# Designing an antibody Fv against a Pleosporales GATA-type domain-containing protein

Target sequence: MASESHQHSKEPSNPNASESPFKVTMQYDPQGEWTLHRLESATSFGCGQCNKQKKAKLVATRHGQWDDLCCNGCYGLLLSKGK

Starting Fv, heavy and light variable domains: VH: EVQLVESGGGLVQPGGSLRLSCAASEFLISVNHMSWVRQAPGKGLEWVSVITLNGLIYYADSVKGRFTISRDNSKNTLYLQMNSLRAEDTGVYYCARRDRRYFGYWGQGTLVTVSS VL: DIQMTQSPSSLSASVGDRVTITCQASQDIYKLLNWYQQKPGKAPKLLIFDASNLHTGVPSRFSASGSGTDFTFTISSLQPEDIATYYCHQSYGTVRTFGQGTRLEIK

A model of the two together, with the target as the first chain:
Amino acid sequence: MASESHQHSKEPSNPNASESPFKVTMQYDPQGEWTLHRLESATSFGCGQCNKQKKAKLVATRHGQWDDLCCNGCYGLLLSKGK
Amino acid sequence: EVQLVESGGGLVQPGGSLRLSCAASEFLISVNHMSWVRQAPGKGLEWVSVITLNGLIYYADSVKGRFTISRDNSKNTLYLQMNSLRAEDTGVYYCARRDRRYFGYWGQGTLVTVSS
Amino acid sequence: DIQMTQSPSSLSASVGDRVTITCQASQDIYKLLNWYQQKPGKAPKLLIFDASNLHTGVPSRFSASGSGTDFTFTISSLQPEDIATYYCHQSYGTVRTFGQGTRLEIK
Repeated sequence: MASESHQHSKEPSNPNASESPFKVTMQYDPQGEWTLHRLESATSFGCGQCNKQKKAKLVATRHGQWDDLCCNGCYGLLLSKGK
Repeated sequence: EVQLVESGGGLVQPGGSLRLSCAASEFLISVNHMSWVRQAPGKGLEWVSVITLNGLIYYADSVKGRFTISRDNSKNTLYLQMNSLRAEDTGVYYCARRDRRYFGYWGQGTLVTVSS
Repeated sequence: DIQMTQSPSSLSASVGDRVTITCQASQDIYKLLNWYQQKPGKAPKLLIFDASNLHTGVPSRFSASGSGTDFTFTISSLQPEDIATYYCHQSYGTVRTFGQGTRLEIK
């Protein structure tokens, strides 16, 4: 099993999670398949859900995998649709 | 419609090199995950590499250190540089766009044959 | 790497038959498993994503289910155009892996 997570100050919630390419300062409680993370600073990244470039401190992952990122806006929409 | 057209395949001797290209149309590779998947003759599919929309690059262990994925966003083209080729690298190489976590669009492939 | 074991390796069935193919992962992959159809000489085509969701335009005779390590793909009533090789694909790990494929033929 993968043993690493870049979660600061929180217990790992998925031991198979991939390594974050960013500095994560906080991990929120998982909501279903998704976990929202707070980054140290506003960071440029592309959202795999909407395919738009974002500059933000909030980013979500699915089952701890960082190879496909979700912006906070899409995360909110996924939660509102029960996904 | 989305199109992916691979080129650059051919016959090469073991130890040789080839560079594959995949020209994309109707979408920008710069904002999509792009991958190579190969298939040996009469065999199953094998994932080779990805460059994510965030520029993260991953390889299958079987090609790591020998193959390099890259893209040229100004030409909207994905590349696979293949060095130190071996007989087991023989197969059809597909360019694919990864939509979220699955391969939604595929090219028709280009054949690479590594033989003496 | 996450190993994907697909069963059977090949099968023959008659038009109208119910066809079932299984795929087993060497570890928990949640619902991050996809199914592809590949006809001879063609690129693979996505049929089902995230264990059970039909991709746009895929006929309703195709279905799938499962989570964790055990997954099932079903064609409810086999049609002549369903002759193909079918692959499962885990999309959980950074290193993607496919099952070895199931070659489906019509009797």

The starting site combined strand residues such as Phe45, Gly46 and Asn51 with loop residues, notably Gln49 and a stretch holding Arg62, His63, Gln65, Asp67 and Asp68. The heavy chain covered the strands, the light chain faced Arg62 and His63, and both reached Asp67. Nothing was tested at the bench: all structures and binding effects were computed.

Binder residues carry H: (heavy) or L: (light), and target residues have no prefix. Numbering is sequential along each chain. Each round modified the current lead, initially the starting Fv, and was compared with it.

## Round 1: H:Arg100Leu

The H:Arg100Leu variant was compared with the current lead, and its predicted binding was judged worse. In CDR-H3, the arginine had both rested against Gln49 and hydrogen-bonded to it. Leucine kept the packing but has no polar group to supply the bond, which probably explained the decline. The replacement was dropped.

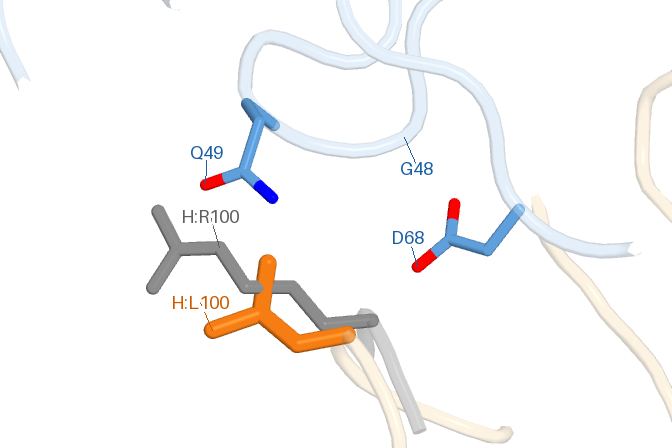
H:Arg100Leu near Gly48, Gln49 and Asp68, with the old side chain gray, the new one orange and target residues blue. These views use one predicted model apiece and draw its polar contacts as dashes; the text counts only contacts that most of the models share.

## Round 2: H:His33Tyr + L:Tyr92Phe

The H:His33Tyr + L:Tyr92Phe variant was expected to bind far more weakly than the current lead. H:His33 in CDR-H1 had touched and hydrogen-bonded to Asp68, while L:Tyr92 in CDR-L3 had bonded to Asn14, Gln65 and the Asn16 backbone. The variant could not be placed reliably on the target. A bulkier ring beside Asp68 or the missing light-chain hydroxyl may have been responsible, but the two were not separated.

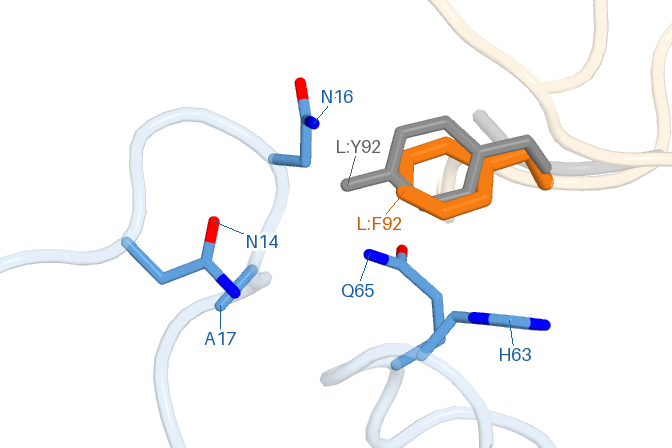
L:Tyr92Phe with Asn14, Asn16, Ala17, His63 and Gln65.

## Round 3: H:Asn54Val

H:Asn54Val was a large predicted loss for binding. This CDR-H2 asparagine had lain against Phe45 and hydrogen-bonded to the Gly46 backbone. Valine's branched, nonpolar side chain cannot make that bond to the strand, a plausible cause of the loss, although the variant's pose was too uncertain to confirm it.

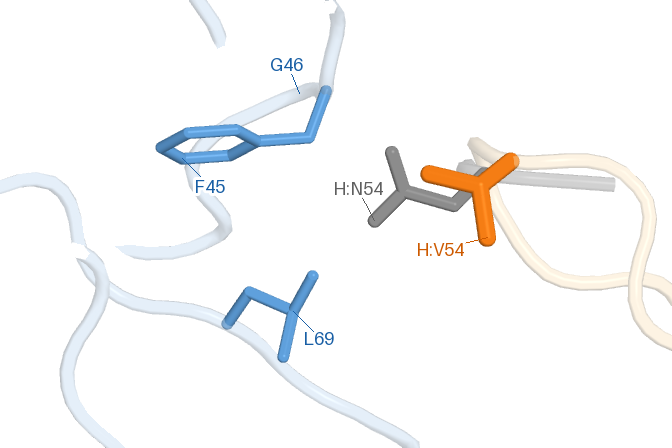
H:Asn54Val laid onto the earlier design's pose, with Phe45, Gly46 and Leu69.

## Round 4: H:Arg98Lys

H:Arg98Lys was evaluated for its modelled effect on binding, and the call was unfavorable. The CDR-H3 arginine had formed a salt bridge with Asp67 and a hydrogen bond to its backbone. Lysine retained the charge but has a shorter reach and fewer hydrogen-bond donors. No dependable pose emerged, so its contacts were unknown, and the starting Fv remained the lead.

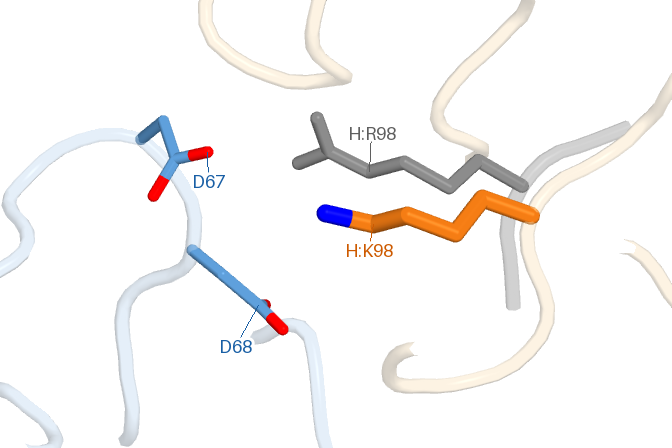
H:Arg98Lys beside Asp67 and Asp68.

## Round 5: H:Leu53Arg + H:Arg101Pro

The affinity prediction for H:Leu53Arg + H:Arg101Pro was a steep decline from the current lead. H:Leu53 in CDR-H2 had covered Gly46, and H:Arg101 in CDR-H3 had leaned on Gln65 and paired with Asp67. The variant's position on the target was unresolved. Arginine may have fitted poorly over the glycine, while proline removed a charge and could have distorted the loop; neither could be blamed individually.

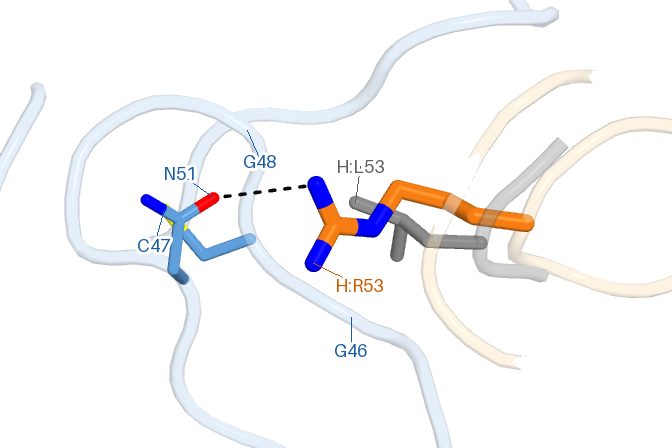
H:Leu53Arg with Gly46, Cys47, Gly48 and Asn51.

## Round 6: H:Asn54Leu + H:Arg100Leu

Set against the current lead, H:Asn54Leu + H:Arg100Leu was judged far worse in predicted binding. The two leucines removed the groups that had hydrogen-bonded to the Gly46 backbone and to Gln49, and no trustworthy pose was found. H:Arg100Leu alone had cost less in round 1, suggesting that a nonpolar residue at H:54 added to the damage, in line with round 3.

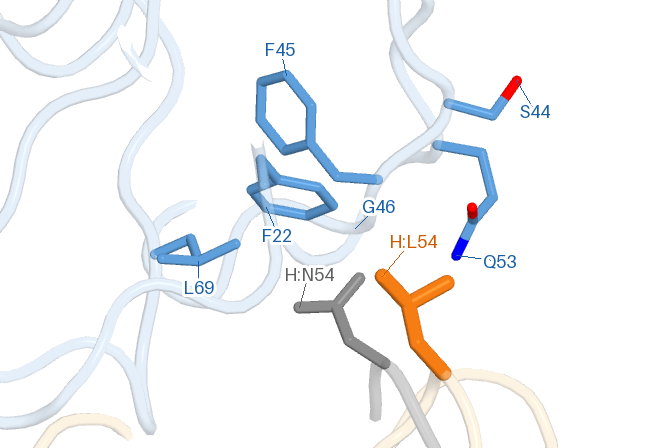
H:Asn54Leu laid onto the earlier design's pose, with Phe22, Ser44, Phe45, Gly46, Gln53 and Leu69.

## Round 7: H:Arg98Thr

The H:Arg98Thr variant was expected to bind far more strongly than the current lead. Threonine gave up both of the arginine's bonds to Asp67 and made no lasting target contact itself. Elsewhere, packing appeared between H:Tyr58 and Asp67, H:Arg100 and Asp68, and L:Tyr92 and Asn14, while H:Leu56 left Pro21.

Asp67 had also been paired with H:Arg101 and L:Arg96, so a third long cation may have crowded the site. A small neutral residue could relieve that crowding where lysine could not. This variant became the current lead.

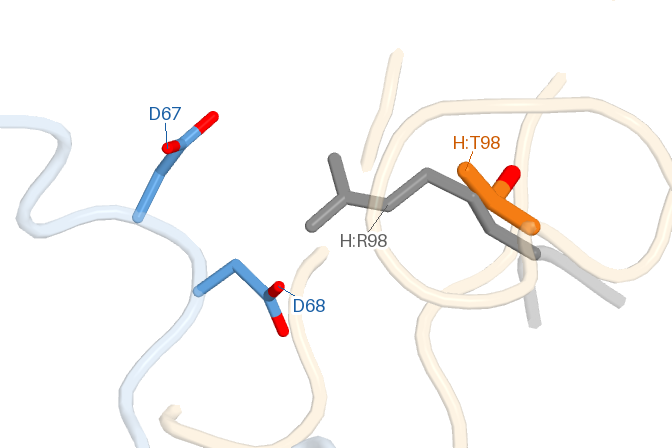
H:Arg98Thr with Asp67 and Asp68.

## Round 8: L:Asp50Asn

L:Asp50Asn was a large loss for modelled binding. The CDR-L2 aspartate had formed a salt bridge with Arg62, whereas asparagine, similar in size but neutral, held no stable contact. H:Arg100 gained a bond to the Gln49 backbone but lost its packing with Asp68, and H:Arg101 lost its packing with Gln65. The negative charge thus appeared important, and the aspartate stayed.

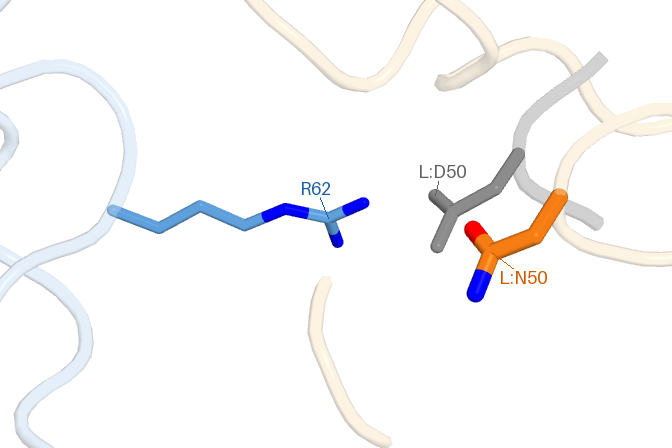
L:Asp50Asn opposite Arg62.

## Round 9: H:Arg101Ala

When H:Arg101Ala was evaluated, the predicted effect on binding was unfavorable. In the current lead, this arginine lay along Gln65, hydrogen-bonded to it and formed a salt bridge with Asp67. Alanine, short and uncharged, kept none of these contacts. Unlike the arginine at H:98, this one seemed to be a useful partner for Asp67, and it was retained.

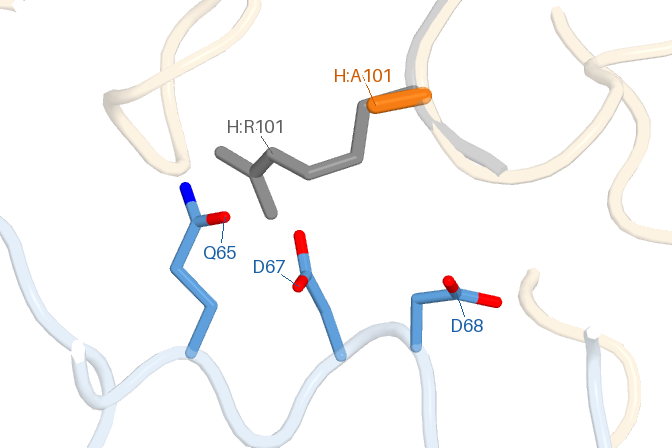
H:Arg101Ala with Gln65, Asp67 and Asp68.

## Round 10: H:Asn32Phe + H:Leu53Ile

The affinity prediction for H:Asn32Phe + H:Leu53Ile was an improvement over the current lead. In CDR-H1, phenylalanine traded a hydrogen bond to Asn51 for packing against it, while isoleucine covered Gly46 as leucine had. H:Leu56 gained contact with Asp67, H:Arg101 gained contact with Asp68, and H:Arg100 picked up a hydrogen bond to Gln49. The pair may have seated the heavy-chain loops more snugly, though neither replacement was tested alone. Both joined the lead.

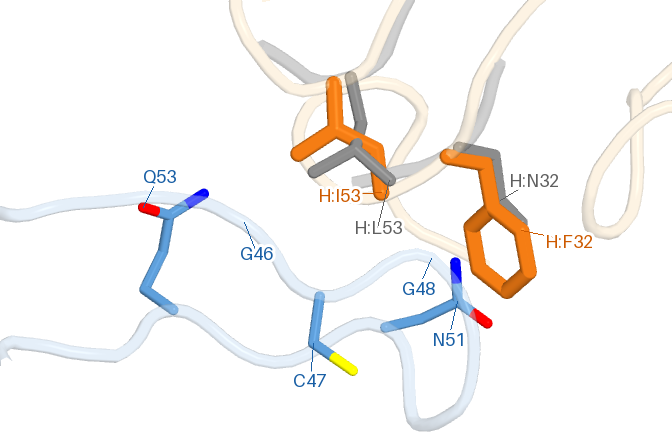
H:Leu53Ile + H:Asn32Phe with Gly46, Cys47, Gly48, Asn51 and Gln53.

## Round 11: H:Leu28Ser

The H:Leu28Ser variant was compared with the current lead, and its predicted binding was judged about equivalent. Neither residue at this CDR-H1 position engaged the target consistently, which probably explained why a small polar side chain could stand in for a hydrophobic one. The lead kept its leucine.

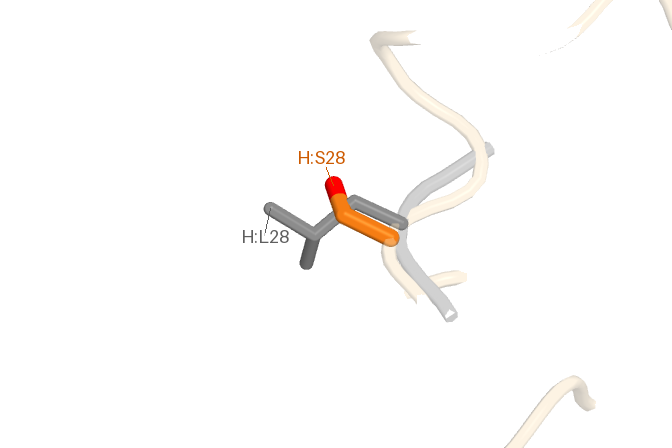
H:Leu28Ser, with no target residue close enough to be drawn.

## Round 12: H:Phe32Val + H:Arg100Lys

The H:Phe32Val + H:Arg100Lys variant was expected to show much weaker binding than the current lead. Valine only grazed Asn51, where the larger ring had packed. H:Arg100 had touched Trp34 and Gln49, hydrogen-bonded to Gln49 and paired with Asp68; lysine kept just the Gln49 packing. H:Leu56 also lost Asp67. Charge alone apparently could not reproduce the contacts of arginine's broad guanidinium group, but each replacement's share of the loss was unknown.

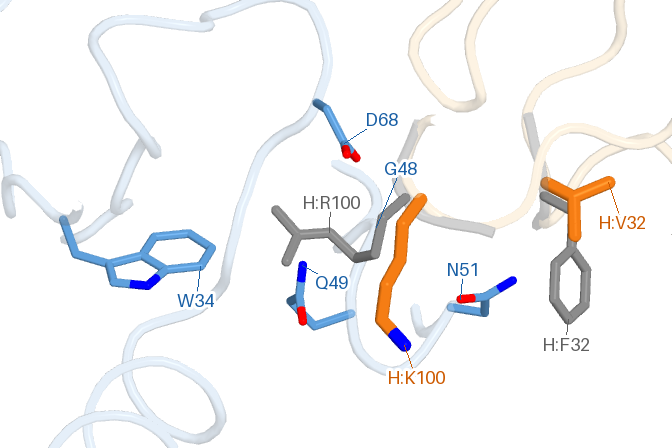
H:Arg100Lys + H:Phe32Val with Trp34, Gly48, Gln49, Asn51 and Asp68.

## Round 13: H:Thr52Lys

H:Thr52Lys was a large predicted loss for binding. The CDR-H2 threonine had only brushed Asp67, whereas lysine packed against it and formed a salt bridge, and L:Thr94 added a hydrogen bond to the same residue. However, H:Asn54 lost both Phe45 and the Gly46 backbone, H:Leu56 lost Asp67, and H:Arg101 came close to the like-charged Arg62. The long side chain seemed to win its salt bridge by displacing more valuable contacts.

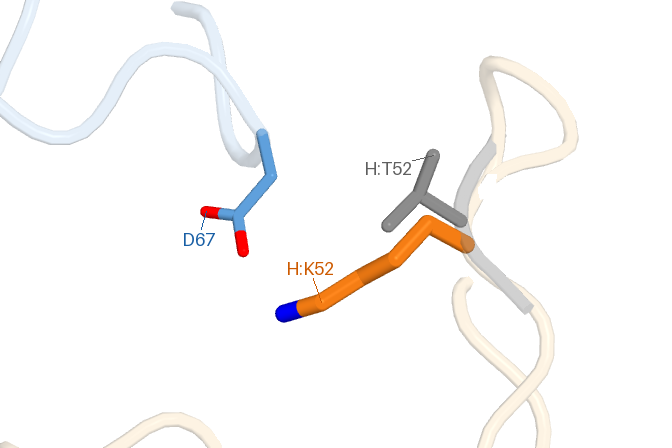
H:Thr52Lys beside Asp67.

## Round 14: L:Leu32Gly

L:Leu32Gly was evaluated for its computed effect on binding, and the call was unfavorable. The CDR-L1 leucine had nestled against Arg62 and His63, and glycine left that surface uncovered. The L:Asp50 salt bridge to Arg62 also disappeared, as did the packing of H:Leu56 with Asp67 and H:Arg101 with Gln65. The leucine may therefore have helped hold Arg62 in place for its acidic partner.

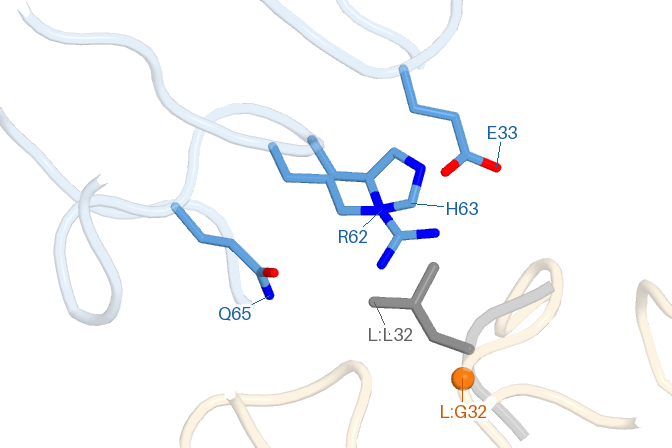
L:Leu32Gly with Glu33, Arg62, His63 and Gln65.

## Round 15: H:Phe32Gly + H:Leu56Ser

The affinity prediction for H:Phe32Gly + H:Leu56Ser was a sharp decline from the current lead. The replacements removed the ring that had rested on Asn51 and the CDR-H2 leucine that had met Asp67. Lost packing or a more flexible CDR-H1 could have accounted for this, but the pose was unreliable and the two effects could not be told apart.

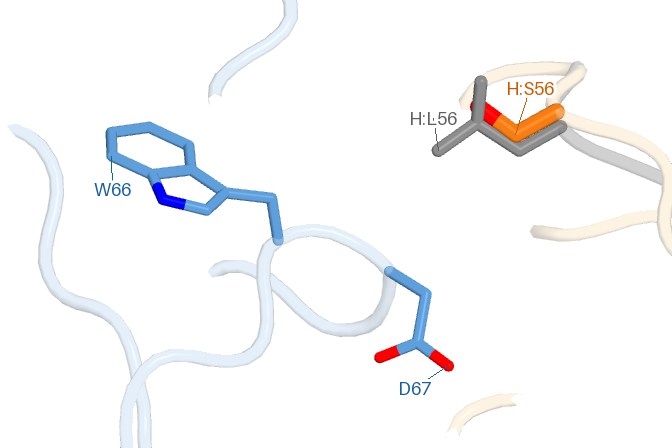
H:Leu56Ser near Trp66 and Asp67.

## The best design

The round 10 design, carrying H:Asn32Phe + H:Leu53Ile + H:Arg98Thr, was the best overall. It was predicted to bind far better than the starting Fv, and its interface was modelled with confidence.

Final sequences: VH: EVQLVESGGGLVQPGGSLRLSCAASEFLISVFHMSWVRQAPGKGLEWVSVITINGLIYYADSVKGRFTISRDNSKNTLYLQMNSLRAEDTGVYYCARTDRRYFGYWGQGTLVTVSS VL: DIQMTQSPSSLSASVGDRVTITCQASQDIYKLLNWYQQKPGKAPKLLIFDASNLHTGVPSRFSASGSGTDFTFTISSLQPEDIATYYCHQSYGTVRTFGQGTRLEIK

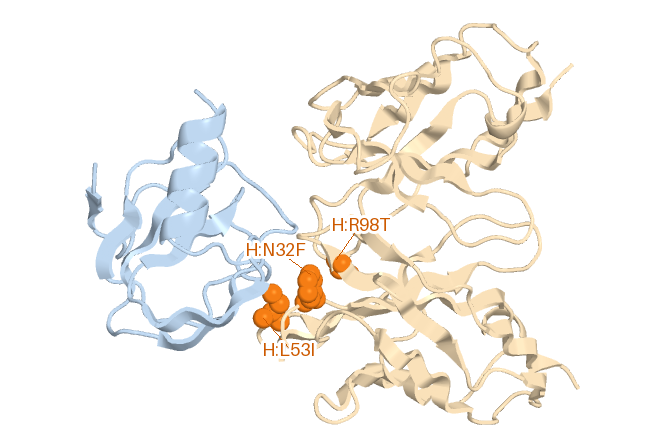
The whole final complex, with the target pale blue, the binder pale orange and side chains that differ from the start as orange spheres.

## What the target wants from a binder

Around Asp67 and Asp68, the predictions favored arginines at H:100 and H:101, which also reached Gln49 and Gln65, with a small neutral residue at H:98 and threonine over lysine at H:52. H:His33 and L:Arg96 supplied further polar contacts, and H:Leu56 and H:Tyr58 added packing, although none of these four was varied alone.

At Arg62, they favored a negative charge at L:50 beside hydrophobic bulk at L:32, with L:Tyr30 and L:Tyr92 covering neighboring His63. Along the strands, they favored asparagine at H:54 to bond with the Gly46 backbone and, as a pair, phenylalanine at H:32 and isoleucine at H:53 over Asn51 and Gly46. H:28 tolerated serine.

The changes to avoid, on these predictions, were nonpolar replacements for the hydrogen-bonding residues at H:54 and H:100, neutralizing L:50, trimming H:101 or L:32, and crowding Asp67 with more long cations, even when they formed a salt bridge.